A nanobody interface with thioredoxin from Actinomadura sp. KC06

A loop tryptophan, immediately ahead of the first cysteine in the chain, marked the site studied on the target, thioredoxin from Actinomadura sp. KC06. The binder was a 119-residue nanobody. All structures and outcomes reported here came from computed predictions, not from measurements.

Target sequence: MADETIVDVTSANYAQVMEMSNTKPVVLNFTAGWCHWCQVQKPYLQRYHDEDAGAWVWARVDVDRNPSIMRQYGVRGIPALVSVRKGSEYGSRFVGFDPSSPEALRAWLTNVIRNY

Starting nanobody: QVQLQESGGGLVQAGGSLRLSCAASGITIKDNPLAWYRQTPGKQRERIAIIKSDGSASYVDSVKGRFTISRDDAKNTMYLQMNSLIPEDTAVYYCNLIKRLDFFYDFFWGRGTQVTVSS

Residues were numbered sequentially along each chain, not by an antibody convention. In the starting model, the binder's third complementarity-determining region (CDR3) lay against target loops around Trp34, Ile78 and Phe97, and against the helical Trp37. From the binder's framework, Tyr37 touched target Pro67, Arg47 formed a salt bridge with target Asp64, and Arg45 sat near the like-charged target Arg71. Each trial modified the current lead, initially this design.

Trial 1 swapped binder Leu101 to Phe, at a CDR3 position that made a backbone hydrogen bond to target Trp37. Relative to the current lead, the predicted interaction was neither stronger nor weaker. The bond persisted, presumably because it did not depend on the leucine side chain, although binder Phe104 lost some packing.

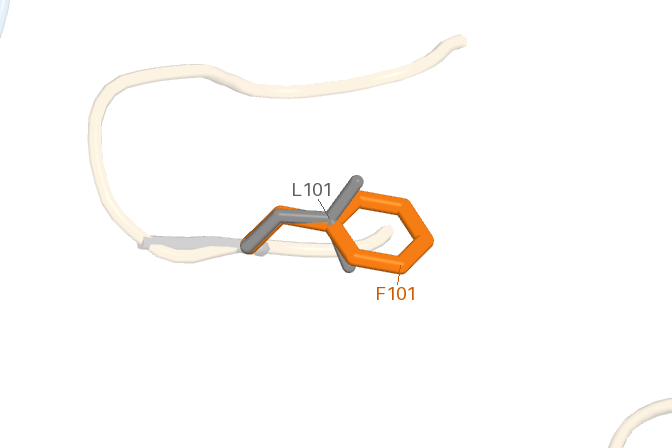
Binder Leu101 to Phe, with the old side chain gray and the new one orange; target residues, blue in close-ups, were too distant to draw here. Each close-up shows one of several predicted models, with close polar atoms joined by dashes; the text follows the consensus of the predictions, so the two can differ.

Trial 2 swapped binder Ile98 to Leu in CDR3, where the isoleucine rested against target Trp34. The variant was predicted to bind far less strongly. It could not be placed reliably on the target. Because the two residues are isomers, shape was the likely cause, with leucine's more distant branch perhaps crowding the indole ring.

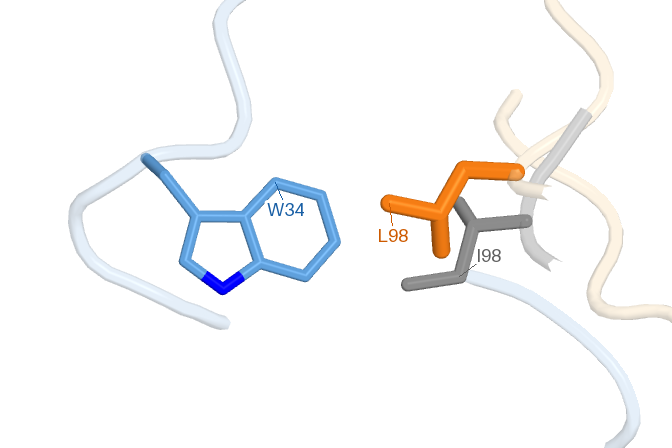
Binder Ile98 to Leu, beside target Trp34.

Trial 3 swapped binder Asp102 to Asn, at a CDR3 position that only grazed target Trp37. Predicted binding was preserved. The asparagine was equally peripheral, suggesting that the negative charge contributed little.

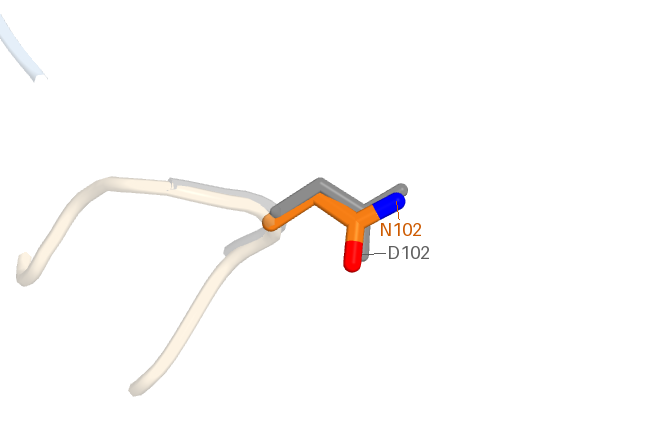
Binder Asp102 to Asn, with no target residue near enough to draw.

Trial 4 swapped binder Tyr105 to Trp. This CDR3 tyrosine lay against target Trp34, Cys35 and Trp37, hydrogen-bonded to the His36 backbone, and paired its own backbone with that of Ile78. The swap made the modelled interaction far weaker, and no dependable bound arrangement emerged. The larger indole probably did not fit a space that accommodated a single ring.

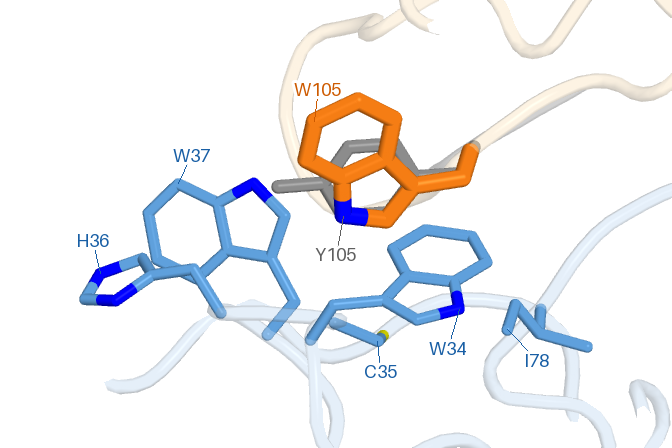
Binder Tyr105 to Trp, with target Trp34, Cys35, His36, Trp37 and Ile78.

Trial 5 swapped binder Phe103 to Leu. This CDR3 residue contacted target Trp37, Phe97, Asp98 and Pro99 and shared a backbone hydrogen bond with Phe97. The variant was expected to bind less strongly. Its placement was uncertain, but leucine may have covered this patch less well than a broad, flat ring.

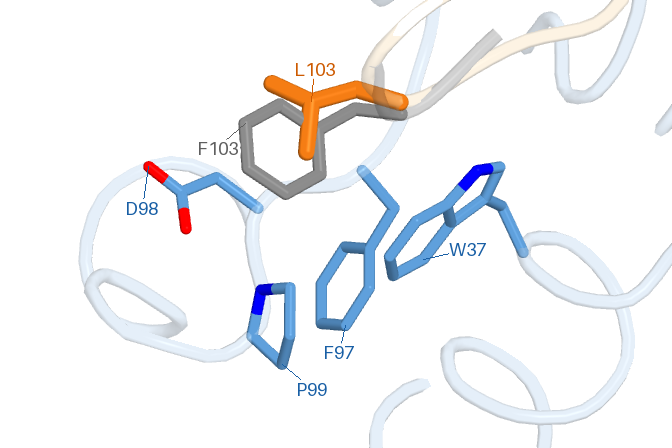
Binder Phe103 to Leu, with target Trp37, Phe97, Asp98 and Pro99.

Trial 6 combined binder Asp102 to Tyr, at the edge of target Trp37, with Phe103 to Tyr, on the patch around target Phe97. Computed binding was diminished. Both tyrosines reproduced the earlier contacts, which therefore neither explained the loss nor assigned it to either swap.

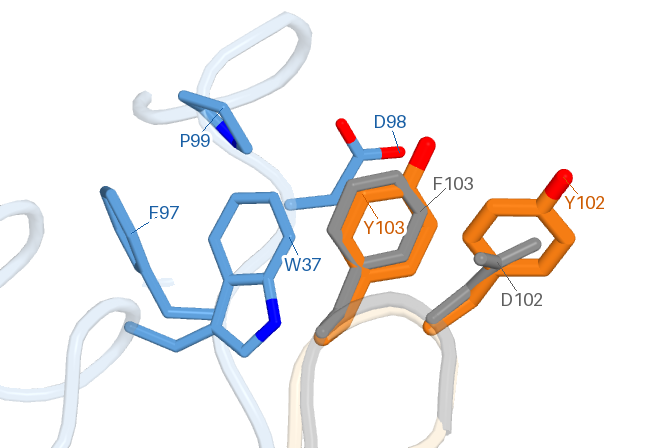
Binder Asp102 to Tyr and Phe103 to Tyr, with target Trp37, Phe97, Asp98 and Pro99.

Trial 7 combined binder Phe104 to Tyr with Asp106 to Leu, both in CDR3. The phenylalanine lay across target Gly77, Ile78, Val95 and Gly96, while the aspartate scarcely reached Arg76 and Gly77. The pair made the predicted interaction stronger, and this design became the current lead. Tyr104 kept the ring contacts and added a hydrogen bond to the target Gly77 backbone, while Leu106 settled against target Arg76. Either the new hydroxyl or the added nonpolar contact could have helped, but neither was tested alone.

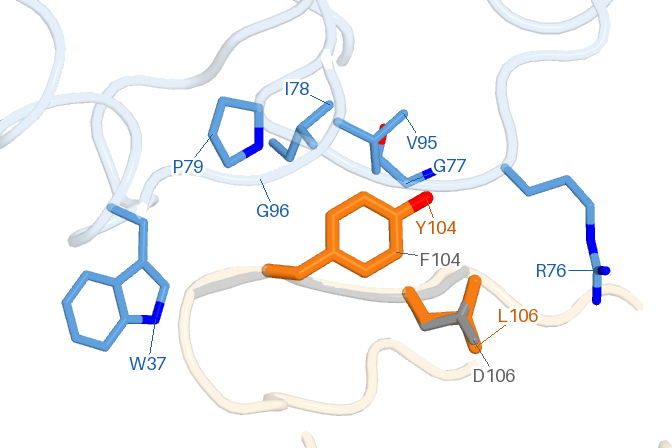
Binder Phe104 to Tyr and Asp106 to Leu, with target residues including Arg76, Gly77, Ile78, Val95 and Gly96.

Trial 8 combined binder Tyr105 to Met with Leu106 to Val, replacing the ring beside target Trp34, Cys35 and Trp37 and the side chain against target Arg76. The variant was predicted to bind far less strongly, and its position on the target was unresolved. Loss of the ring was a plausible cause, though the shorter valine could also have contributed.

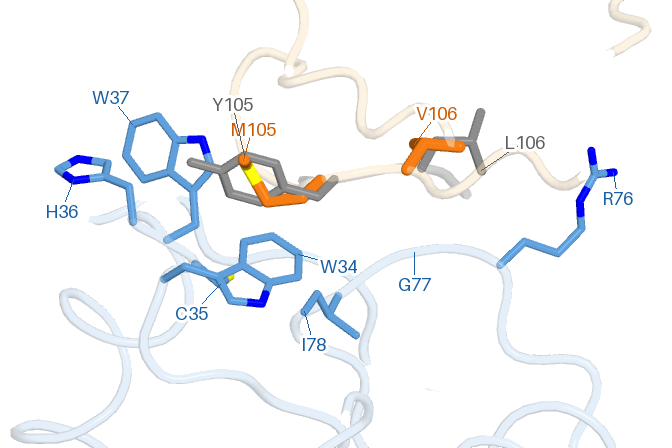
Binder Tyr105 to Met and Leu106 to Val, with target Trp34 through Trp37 and Arg76 through Ile78.

Trial 9 swapped binder Tyr105 to Asn alone, at the same site beside the target's tryptophans. Modelled binding was greatly diminished, with no trustworthy complex to inspect. A small amide can form hydrogen bonds, but it probably lacked the reach and packing surface of tyrosine.

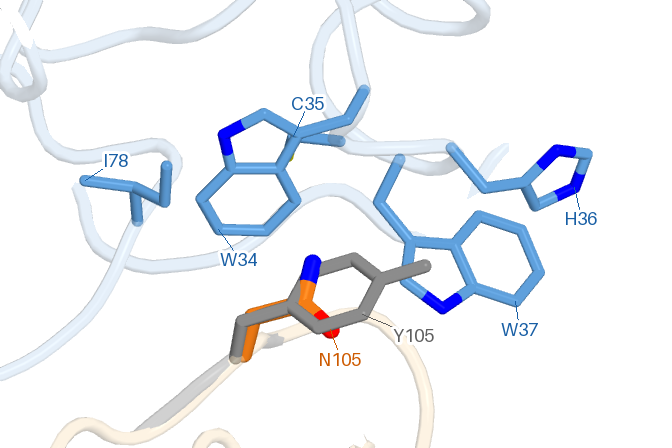
Binder Tyr105 to Asn, with target Trp34 through Trp37 and Ile78.

Trial 10 combined binder Phe103 to Val with Tyr105 to Trp, altering rings that both touched target Trp37. Relative to the current lead, the computed interaction was far weaker. No reliable binding geometry resulted. The tryptophan had been damaging alone and might have sufficed here, leaving the valine's share unknown.

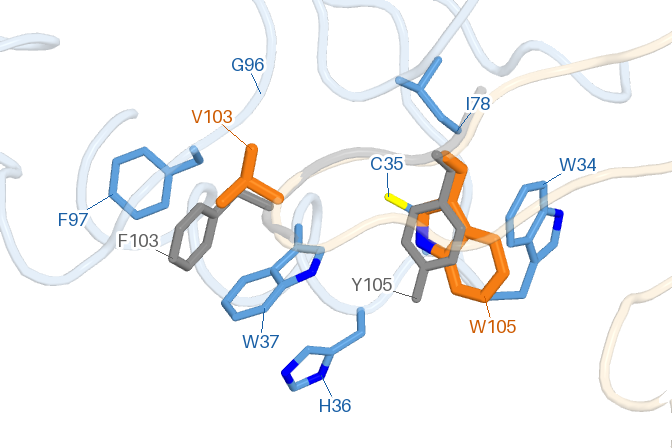
Binder Phe103 to Val and Tyr105 to Trp, with target residues including Trp34, Trp37, Ile78 and Phe97.

Trial 11 swapped binder Ile98 to Ala, shortening a side chain that met target Trp34. The variant was predicted to bind far more strongly and became the current lead. Ala98 still touched the tryptophan, and binder Pro33 and Ile50 now reached it too, while binder Arg47 gained a backbone hydrogen bond with target Asp64. In exchange, binder Tyr105 lost its bond to target His36, and binder Phe107 its packing against target Arg76 and Gly77. The small methyl group probably let Trp34 sit deeper against the nanobody than isoleucine or leucine allowed.

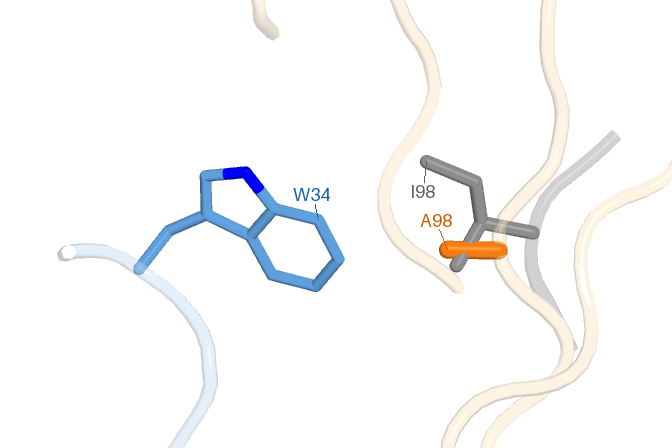
Binder Ile98 to Ala, beside target Trp34.

Trial 12 swapped binder Phe107 to Met. This CDR3 residue sat among target Trp34, Val63, Met70 and Ile78, with a backbone hydrogen bond to Arg76. Predicted binding was sharply diminished. Methionine kept these contacts except Ile78; binder Tyr104 lost its bond to target Gly77, although binder Tyr37 gained one to target Asp64. A flexible chain probably filled this hydrophobic pocket less well than a rigid ring.

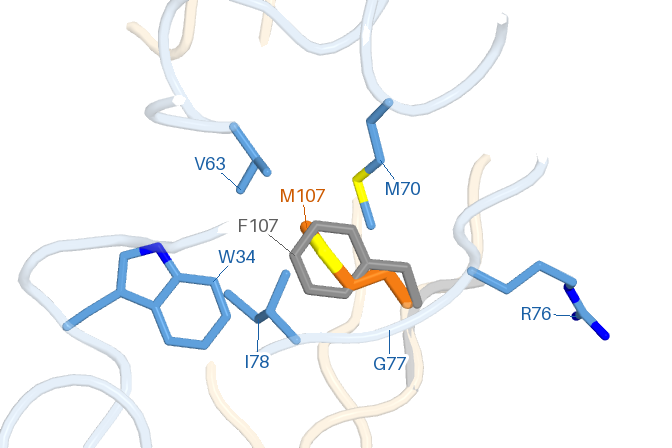
Binder Phe107 to Met, with target Trp34, Val63, Met70 and Arg76 through Ile78.

Trial 13 swapped binder Phe103 to Glu, replacing the ring against target Trp37, Phe97, Asp98 and Pro99. The swap made the modelled interaction weaker. Glutamate retained the backbone bond but lost Trp37 and Pro99, and brought a negative charge close to Asp98. Reduced packing and repulsion probably both contributed.

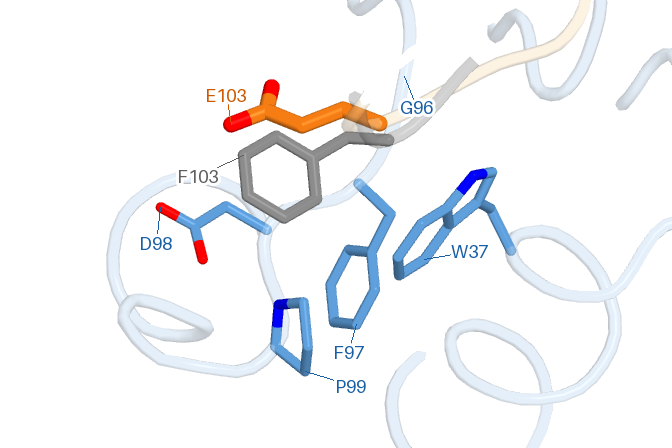
Binder Phe103 to Glu, with target Trp37 and Gly96 through Pro99.

Trial 14 swapped binder Lys52 to Met in CDR2, where the lysine only brushed target Trp34. The variant was expected to bind more strongly and was carried forward as the current lead. Met52 packed against the indole, whose largely nonpolar surface probably suited an uncharged thioether better than a charged amine.

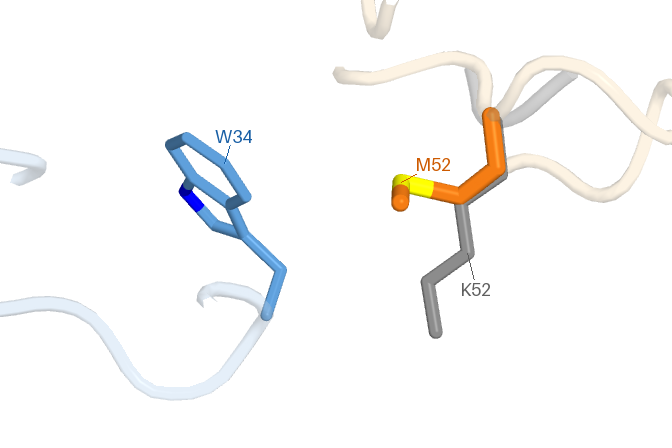
Binder Lys52 to Met, beside target Trp34.

Trial 15 swapped binder Leu101 to Gly, at the backbone contact with target Trp37. Computed binding was preserved, and the current lead stayed in place. That hydrogen bond disappeared, as did binder Tyr104's bond to target Gly77 and its contact with Ile78, suggesting that none was essential.

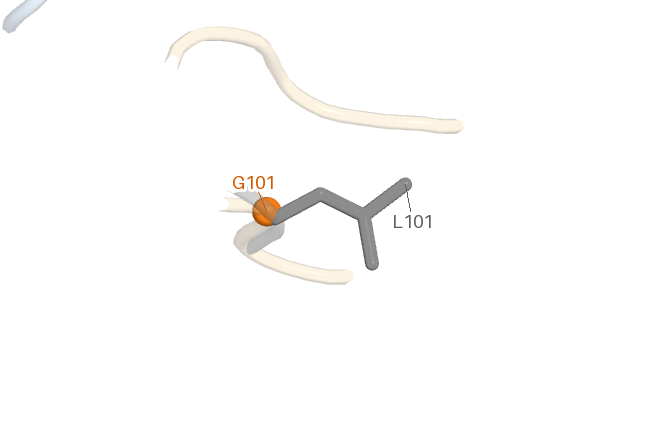
Binder Leu101 to Gly, with no target residue near enough to draw.

Trial 16 combined binder Phe103 to Tyr, on the target Phe97 patch, with Tyr104 to Met, over target Gly77, Ile78, Val95 and Gly96. The predicted interaction was neither stronger nor weaker, and the pair was not kept. Tyr103 held the same contacts, Met104 touched only Gly77 and Val95 without a hydrogen bond, and binder Leu101 lost its bond to target Trp37. The thinner contacts did not explain the unchanged result.

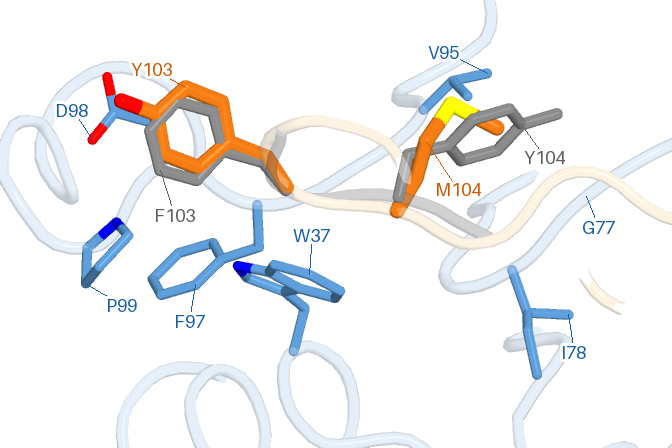
Binder Phe103 to Tyr and Tyr104 to Met, with target residues including Trp37, Gly77, Val95 and Phe97.

Trial 17 swapped binder Leu106 to Gln, where the leucine leaned on target Arg76. The variant was predicted to bind about as strongly, and leucine was retained. Glutamine made only glancing contact with Arg76 and Gly77, implying that close packing here mattered little.

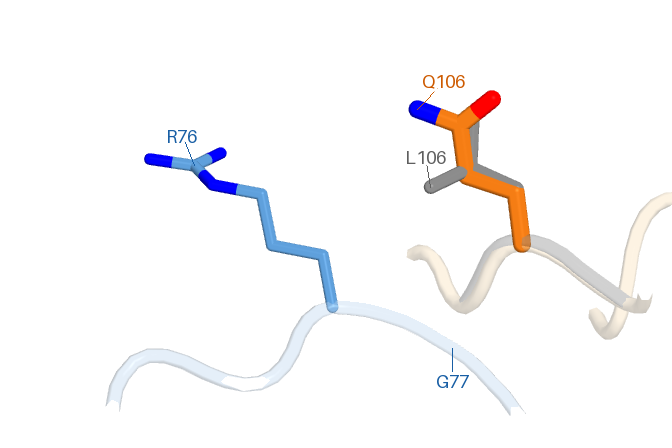
Binder Leu106 to Gln, with target Arg76 and Gly77.

Trial 18 swapped binder Ile50 to Leu, at a CDR2 contact with target Trp34. Modelled binding was preserved, leaving the current lead unchanged. Leucine also met the indole, so this position appeared less sensitive to branching than position 98.

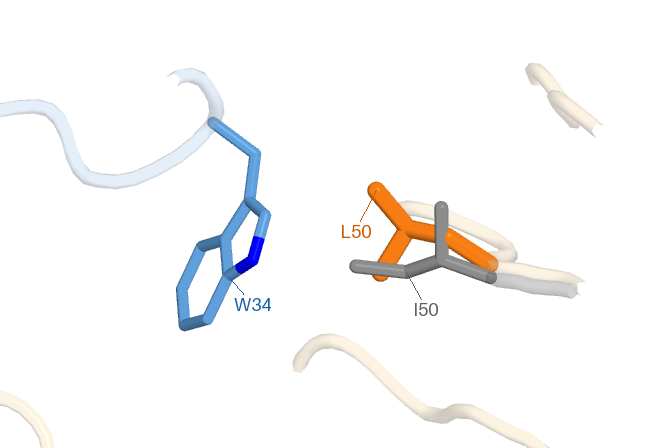
Binder Ile50 to Leu, beside target Trp34.

Trial 19 swapped binder Phe107 to Ile, in the pocket formed by target Trp34, Val63, Met70 and Ile78. Relative to the current lead, the computed interaction was weaker. Isoleucine kept the backbone bond but packed only against Met70 and Arg76. Binder Tyr104 lost its bond to target Gly77 and its contact with Ile78, and binder Gln44 left target Ser11. The shorter side chain probably could not span the pocket, although the contacts did not explain why methionine had cost more.

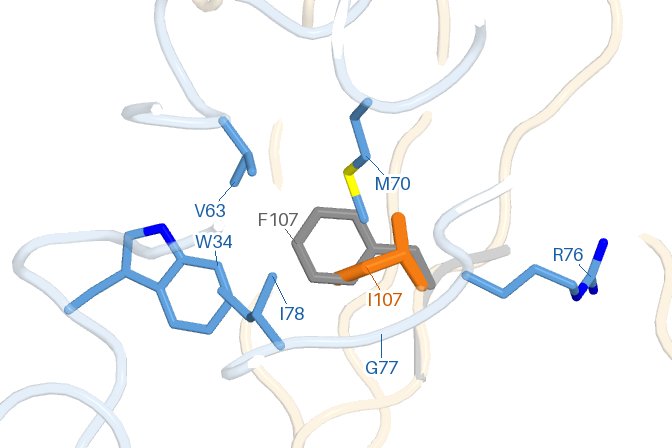
Binder Phe107 to Ile, with target Trp34, Val63, Met70 and Arg76 through Ile78.

The best design overall was that of trial 14, carrying Lys52 to Met, Ile98 to Ala, Phe104 to Tyr and Asp106 to Leu. Its interface was modelled with confidence, and it was predicted to bind far more strongly than the start.

Final nanobody: QVQLQESGGGLVQAGGSLRLSCAASGITIKDNPLAWYRQTPGKQRERIAIIMSDGSASYVDSVKGRFTISRDDAKNTMYLQMNSLIPEDTAVYYCNLAKRLDFYYLFFWGRGTQVTVSS

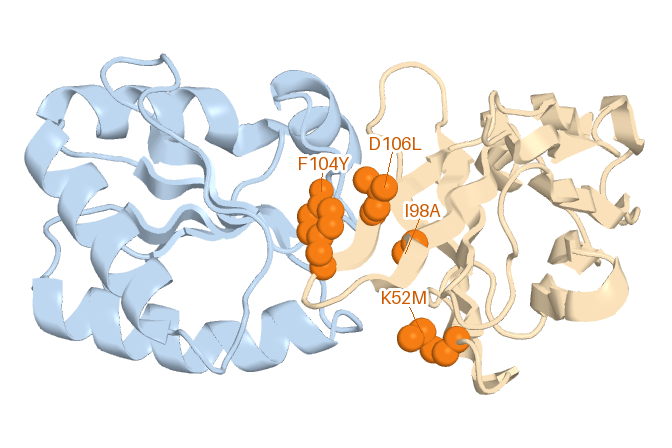
The final complex, with the target pale blue, the binder pale orange and the side chains that differ from the start as orange spheres.

Taken together, the predictions favored a nonpolar seat with room for target Trp34, built from a small alanine at binder position 98, methionine at 52, isoleucine or leucine at 50, and Pro33. They also favored aromatic CDR3 residues backed by main-chain hydrogen bonds: Phe103 on the target Phe97 patch, Tyr105 beside target Trp34 and Trp37, and Phe107 in the pocket containing target Val63 and Met70. Binder Tyr104 and Leu106 helped as a pair, though each could be replaced in a later variant, and positions 101 and 102 tolerated the single swaps tried. The predictions argued against bulk at binder position 98, a charged lysine at 52, an aliphatic or acidic residue at 103, any tested replacement for Tyr105, and loss of the ring at 107.